The target was a DUF7673 domain-containing protein from Pseudomonadales.

Target sequence: MKTQTLTREEFIAQFIAKQEQERANCADMRKDPQACATVLWKLACGDTSGGRAASALLLSLWNNHFAANMRDVMGNLDIKHTEAVLGLLEHMGGGCWLERYLTQDQIVRVIDQWGEFHEVRRVRA

Starting minibinder sequence: LREQLEREMEELWDRLYEAFNAGLAAAAEEEEEEESEEERQSRVIDGLLNPGYIGMKRIILRVLSQ

In silico complex, binder last:
């Protein structure tokens, strides 16, 4: 087989196909809110823009003293963590919130690193 | 807005393609063990997937928020 030099169109097609495969590879995680929470927590423990985004999402689901700008969150997450957000959100509400999937120690760790960036500031009128 | 979105996406694809070719050239120079040309191309593309995905999302979000 001869060495293949990809054209721009071939590169784009392969790139898109790999993105689709990566999304498909997330299907089992996507249906498991515990796995989604764990994946996002691991990212939130990192000192990256994705970590800041994941922490905003997690803390806003933990307590309404924190808020997440969803444009910022979604604009800083790779495919896997975007799918994790969507999977986790499908299971939120109706008395089922983040504390079912993450321990208080895990949340405190995220608060210690990122909490001040995501606090909702309310001016007492 | 559509024209700006299409232009910025094409520029991102150009940058990704340039990064792919540069990465492929560097990989060919440095890594010669067990790796076929096809596997090398796949690995270089894999390294661009997440930056590219994030770049695409940022363009869409920024252009649509103007």
């Amino acid at each position: 087989m001869k060495t293949q030099t990809l054209t721009r169109e071939e590169f784009i097609a392969q790139f898109i196909a790999k993105q689709e495969q990566e999304r498909a590879n997330c299907a089992d995680m996507r249906k498991d809110p515990q796995a989604c929470a764990t994946v996002l927590w691991k990212l939130a423990c990192g000192d990256t823009s994705g970590g800041r985004a994941a922490s905003a999402l997690l803390l806003s689901l933990w307590n309404n003293h924190f808020a997440a700008n969803m444009r910022d969150v979604m604009g800083n997450l790779d495919i896997k963590h975007t799918e994790a957000v969507l999977g986790l959100l499908e299971h939120m509400g109706g008395g089922c919130w983040l504390e079912r999937y993450l321990t208080q120690d895990q949340i405190v760790r995220v608060i210690d690193q990122w909490g001040e960036f995501h606090e909702v500031r309310r001016v007492r009128a | 807005l559509r024209e700006q979105l299409e232009r910025e996406m094409e520029e991102l694809w150009d940058r990704l393609y340039e990064a792919f070719n540069a990465g492929l050239a560097a990989a060919a120079e440095e890594e010669e063990e067990e790796e076929s040309e096809e596997e090398r191309q796949s690995r270089v593309i894999d390294g661009l997937l997440n930056p590219g995905y994030i770049g695409m999302k940022r363009i869409i979000l920024r252009v649509l928020s103007q």

Nothing was measured here: all structures and effects on binding were computed predictions.

The first mutant combined K57Y and S65R in the binder's second helix. Lys57 had hydrogen-bonded to the target's Thr82 and the backbone of Met74 and Leu77, while Ser65 grazed target Arg71. The predicted effect on binding was severely detrimental. Neither new residue held a contact, and the binder shifted. A rigid tyrosine probably could not replace an ammonium group serving several acceptors, although K57Y was not tested alone.

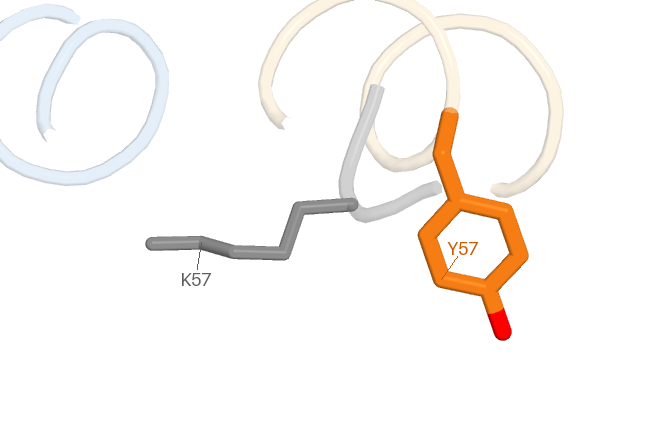
K57Y, with the old binder laid onto the new pose, the old side chain gray and the new orange; target residues, otherwise blue, are too distant to appear. Each close-up shows one of several predicted models, with close polar atoms joined by dashes; the text counts only contacts that most of the models share.

N21Q and L49I altered Asn21, which had no stable target partner, and Leu49, which rested on the target's Phe15 and Lys18. For this mutant, predicted binding improved. Gln21 remained uninvolved, whereas Ile49 kept both partners and added target Gln19, suggesting that a β-branched side chain fitted this target helix better. Both mutations entered the parent sequence.

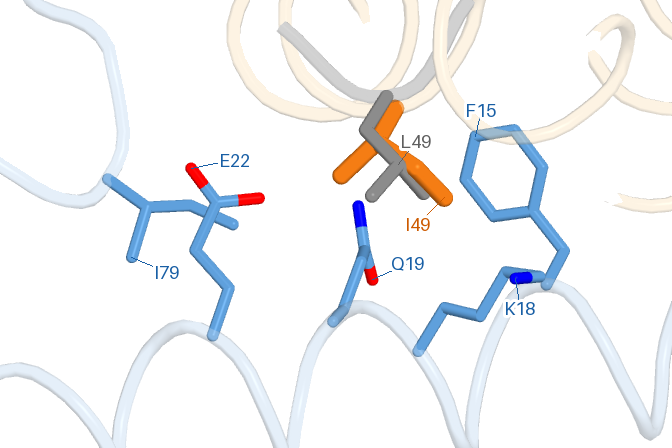
L49I beside target Phe15, Lys18, Gln19, Glu22 and Ile79.

W13L and L61F changed one residue in each helix. Trp13 had covered the target's Phe11, Ile12, Phe15 and Ile16, and Leu61 had only brushed its Arg71 and Gly75. With this pair included, the binder was expected to outbind the parent sequence. Leu13 retained only Ile12, but Phe61 lay against target Arg71, Met74 and Gly75. The ring may have filled an underused surface, though the two contributions were not separated. Both mutations were carried forward.

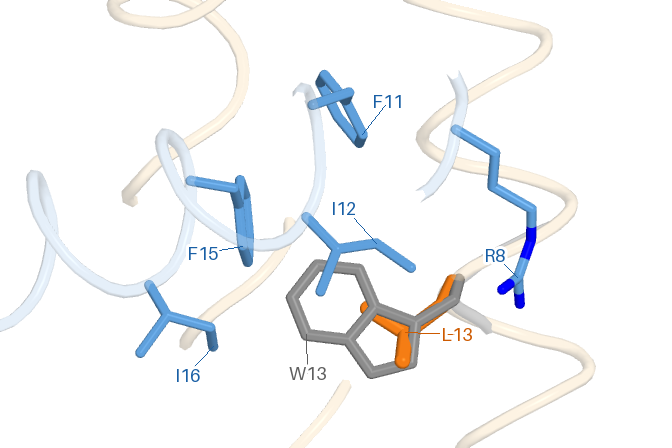
W13L beside target Arg8, Phe11, Ile12, Phe15 and Ile16.

F20Q and Y53F replaced two aromatic residues. Phe20 had packed against target Leu6 and Phe11, and Tyr53 against target Asp78, Ile79 and Thr82, with a hydrogen bond to the threonine. With these mutations applied, modelled binding was greatly reduced. Phe53 lost that bond but preserved the packing, while Gln20 lost Leu6. A polar amide in a hydrophobic patch seemed the likelier cause, and the parent sequence was retained.

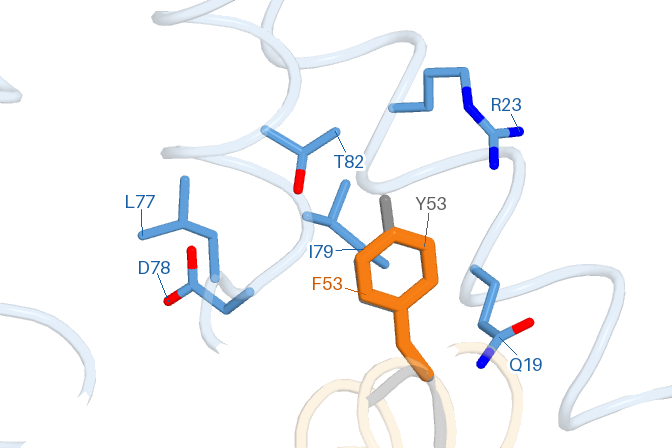
Y53F among target Gln19, Arg23, Leu77, Asp78, Ile79 and Thr82.

Y17F was paired with E37L. In the first helix, Tyr17 had lain on the target's Thr7, Arg8 and Phe11 and hydrogen-bonded to the backbone of Leu6 and Arg8; in the second, Glu37 scarcely reached target Thr3. In the prediction, the mutant appeared to bind about as tightly as the parent sequence, and it was not adopted. Phe17 kept the packing without the hydrogen bonds, and Leu37 met target Thr3 and Gln4. The ring apparently mattered more than its hydroxyl, unless Leu37 masked a loss.

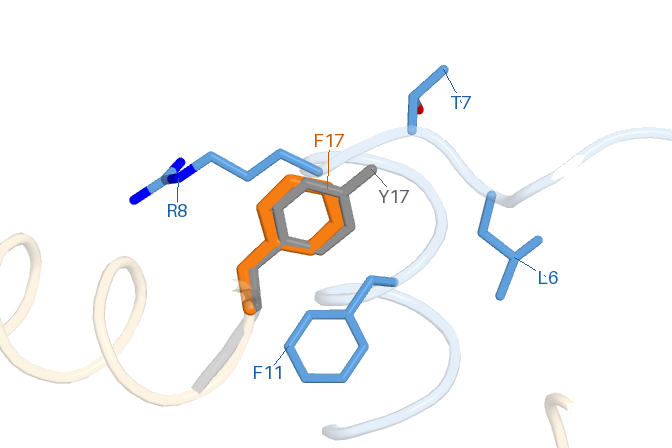
Y17F beside target Leu6, Thr7, Arg8 and Phe11.

D46E and M56E lengthened Asp46, the salt-bridge partner of target Lys18, and replaced Met56, which touched target Phe15. The pair was evaluated for its effect on binding, and the prediction was strongly unfavorable. Glu46 kept the salt bridge, but Glu56 left Phe15 and the binder moved. The cost of placing a carboxylate against a nonpolar ring offered a plausible explanation.

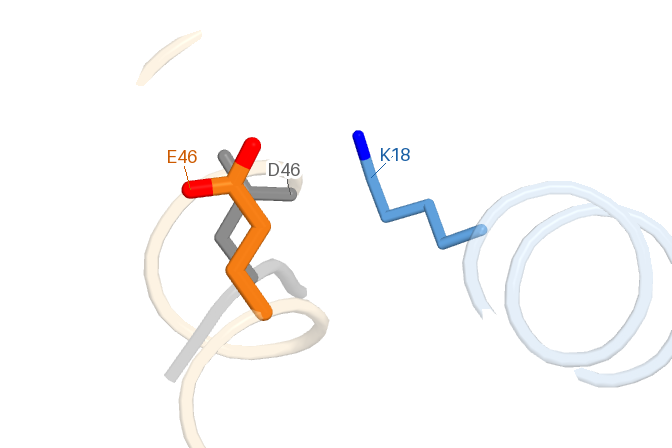
D46E beside target Lys18.

Q41H and Y53H put two histidines in the second helix. Gln41 had hydrogen-bonded to the target backbone at Gln4 and Leu6, and Tyr53 had covered the target patch around Ile79. The computed effect on binding was highly detrimental. The binder could not be placed reliably, so new contacts could not be assigned. Histidine may have lacked both glutamine's flexible reach and tyrosine's broad surface.

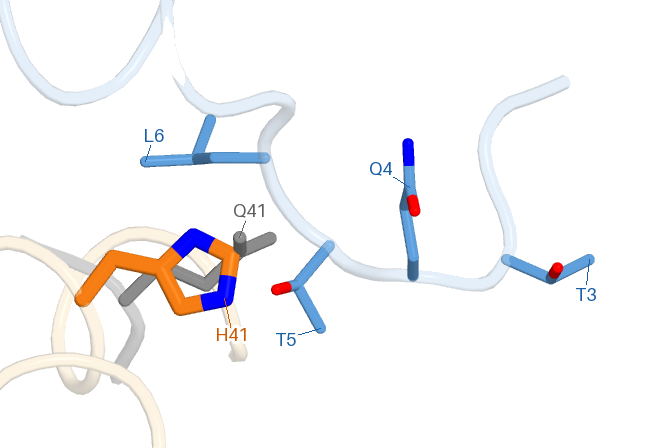
Q41H with target Thr3, Gln4, Thr5 and Leu6.

F20E and F61W replaced the phenylalanines lying, respectively, on target Leu6 and Phe11 and on target Arg71, Met74 and Gly75. For this mutant, predicted binding deteriorated sharply, and no dependable arrangement of the complex emerged. Charge at binder position 20 was the natural suspect, given the earlier glutamine mutant, but the bulk of Trp61 could also have contributed.

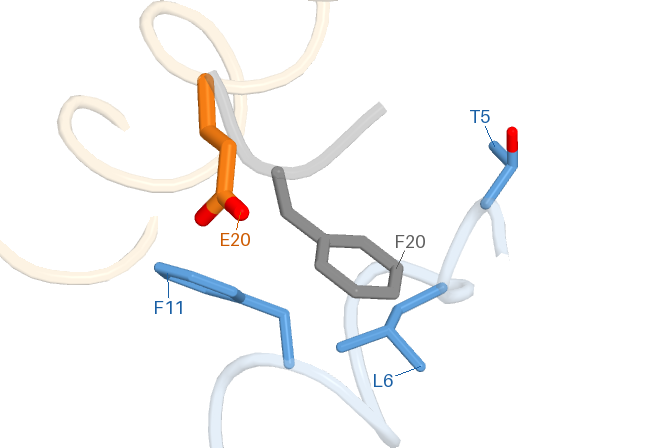
F20E with target Thr5, Leu6 and Phe11.

I49A and I54A trimmed two isoleucines to methyl groups. Ile49 had engaged target Phe15, Lys18 and Gln19, and Ile54 the target loop residues Leu77 and Asp78. As long as both mutations were included, the binder was expected to fall far short of the parent sequence. Its position became uncertain, presumably because the second helix had lost too much nonpolar surface.

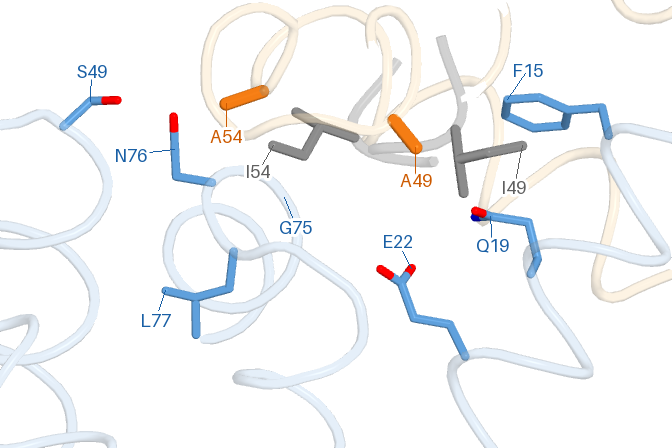
I49A and I54A with target residues including Phe15, Gln19, Asn76 and Leu77.

Y53Q and I54L changed neighbors that together had covered the target's Leu77, Asp78, Ile79 and Thr82. With both applied, computed binding was much reduced. Neither replacement made a lasting contact, the binder shifted, and its Lys57 lost the hydrogen bond to target Met74. Removal of the ring probably loosened this region, although the altered branching at position 54 could not be excluded.

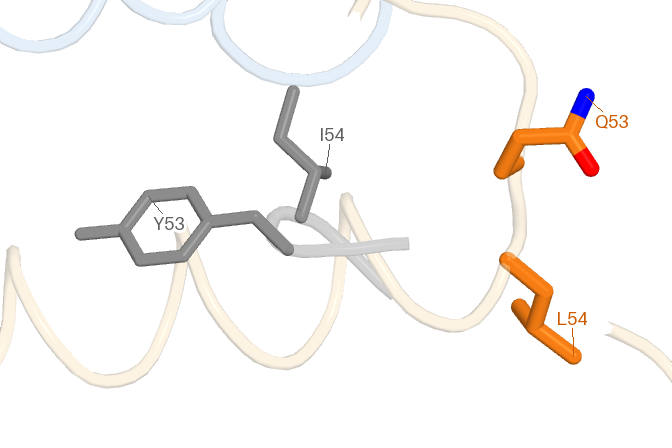
Y53Q and I54L, with the old binder laid onto the new pose and no target residue near enough to draw.

S42Y and D46E altered both polar partners of target Lys18, which Ser42 had held by a hydrogen bond and Asp46 by a salt bridge. With these mutations, the modelled binder appeared to bind less tightly. Tyr42 leaned on target Gln14 instead, and Glu46 had no stable partner. Because Glu46 had formed the bridge in an earlier mutant, the bulky tyrosine may have disturbed the arrangement.

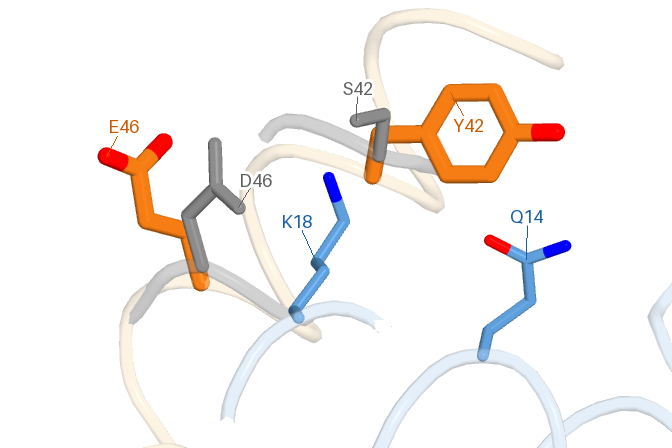
S42Y and D46E beside target Gln14 and Lys18.

F20H and I49Q introduced polar groups where Phe20 had met target Leu6 and Phe11, and Ile49 target Phe15, Lys18 and Gln19. On evaluation, the predicted effect on binding was very unfavorable. No binding mode could be trusted, but the result fitted the inference that both sites preferred hydrophobic side chains.

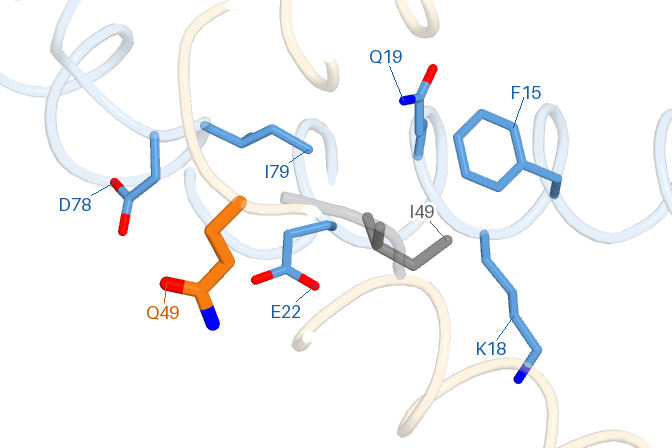
I49Q, laid onto the parent's pose, with target Phe15, Lys18, Gln19, Glu22, Asp78 and Ile79.

E10Y accompanied N50K. Glu10 had formed a salt bridge with target Arg8, while Asn50 touched target Asp78 and hydrogen-bonded to the backbone of Ile79. The effect on predicted binding was detrimental. Tyr10 only skimmed Arg8, and Lys50 stayed on Asp78 without the backbone bond. Either lost polar interaction could have accounted for the decline.

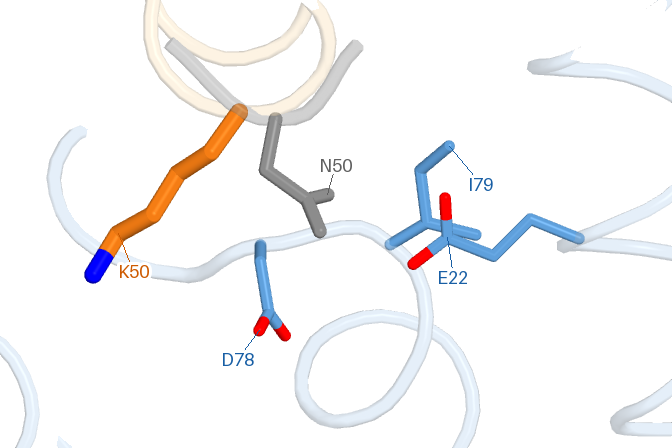
N50K beside target Glu22, Asp78 and Ile79.

Y17F and Y53F removed the hydroxyls of two tyrosines, the first bonded to the target backbone at Leu6 and Arg8, the second to target Thr82. For this mutant, binding was predicted to persist essentially unchanged, and the parent sequence stood. Both rings kept their packing, so the lost hydrogen bonds seemed dispensable. This also pointed to F20Q as the main liability in its earlier pairing with Y53F.

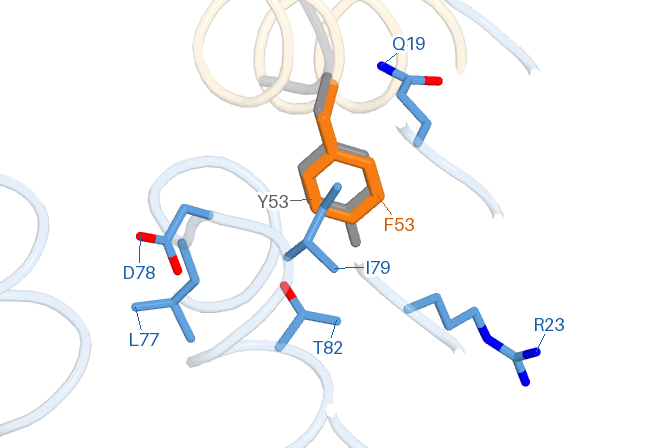
Y53F with target Gln19, Arg23, Leu77, Asp78, Ile79 and Thr82.

L48V and N50R replaced Leu48, which touched target Phe11, and Asn50, the partner of target Asp78 and Ile79. With these included, the binder was expected to underperform the parent sequence. Val48 added target Phe15 and Arg50 formed a salt bridge with Asp78, but the bond to Ile79 disappeared, as did contacts from the binder's Ile45, Ile49 and Ile54. As with lysine, a long cation at position 50 may have unsettled its neighbors.

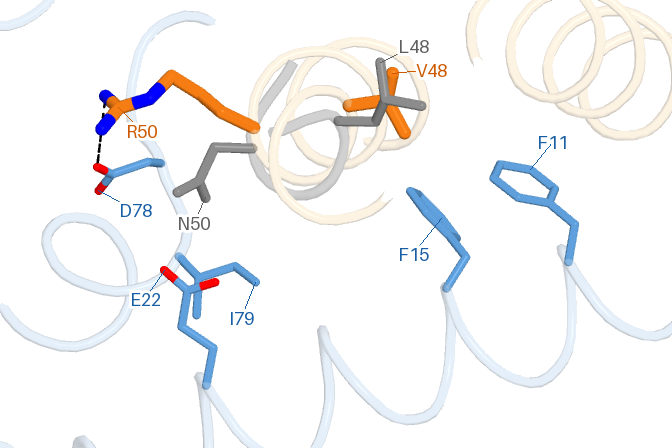
N50R and L48V with target Phe11, Phe15, Glu22, Asp78 and Ile79.

E37S and E38Q neutralized two glutamates in marginal contact with target Thr3. With both applied, predicted binding was roughly maintained, and neither was adopted. Ser37 just reached target Gln4 and Gln38 held no contact, as suited positions at the rim of the interface.

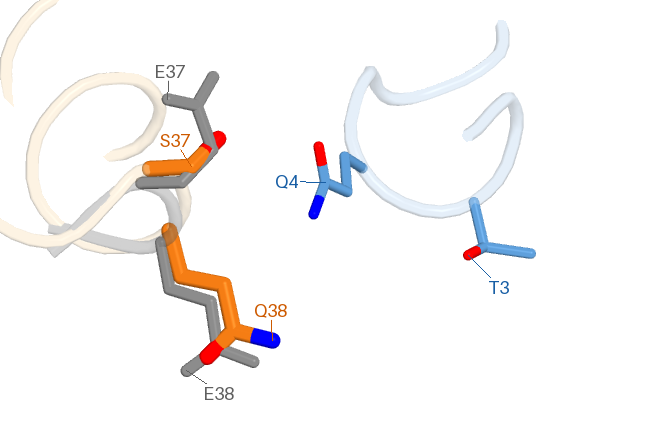
E37S and E38Q beside target Thr3 and Gln4.

The best design overall carried W13L, N21Q, L49I and L61F. It was predicted to bind far better than the starting minibinder, through a confidently modelled interface.

Final sequence: LREQLEREMEELLDRLYEAFQAGLAAAAEEEEEEESEEERQSRVIDGLINPGYIGMKRIIFRVLSQ

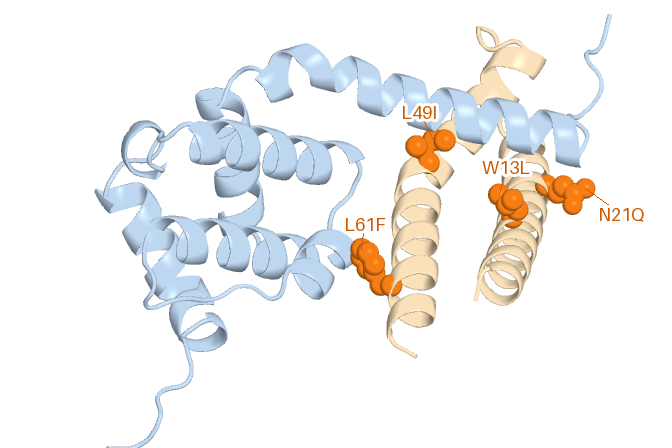
The final complex, with the target pale blue, the binder pale orange and side chains differing from the start as orange spheres.

The predictions favored a binder that covered the target's Leu6, Phe11 and Phe15 with hydrophobic side chains, notably Phe20, Ile45, Ile49 and Met56. They also favored aromatic rings at binder positions 17 and 53, with hydroxyls optional, Ile54 against the target loop, and Phe61, introduced together with Leu13, beside target Met74. Around this core, the preferred designs kept acidic residues at positions 10 and 14 for target Arg8, Ser42 and Asp46 for target Lys18, and Gln41, Asn50 and Lys57 for the target backbone. Positions 37 and 38 tolerated change.

Because mutations came in pairs, individual liabilities remained inferences. On that footing, the predictions argued against polar or very small residues in the hydrophobic core, glutamine or histidine at position 53, rings at positions 41, 42 and 57, and long cations at position 50, even where a new salt bridge formed.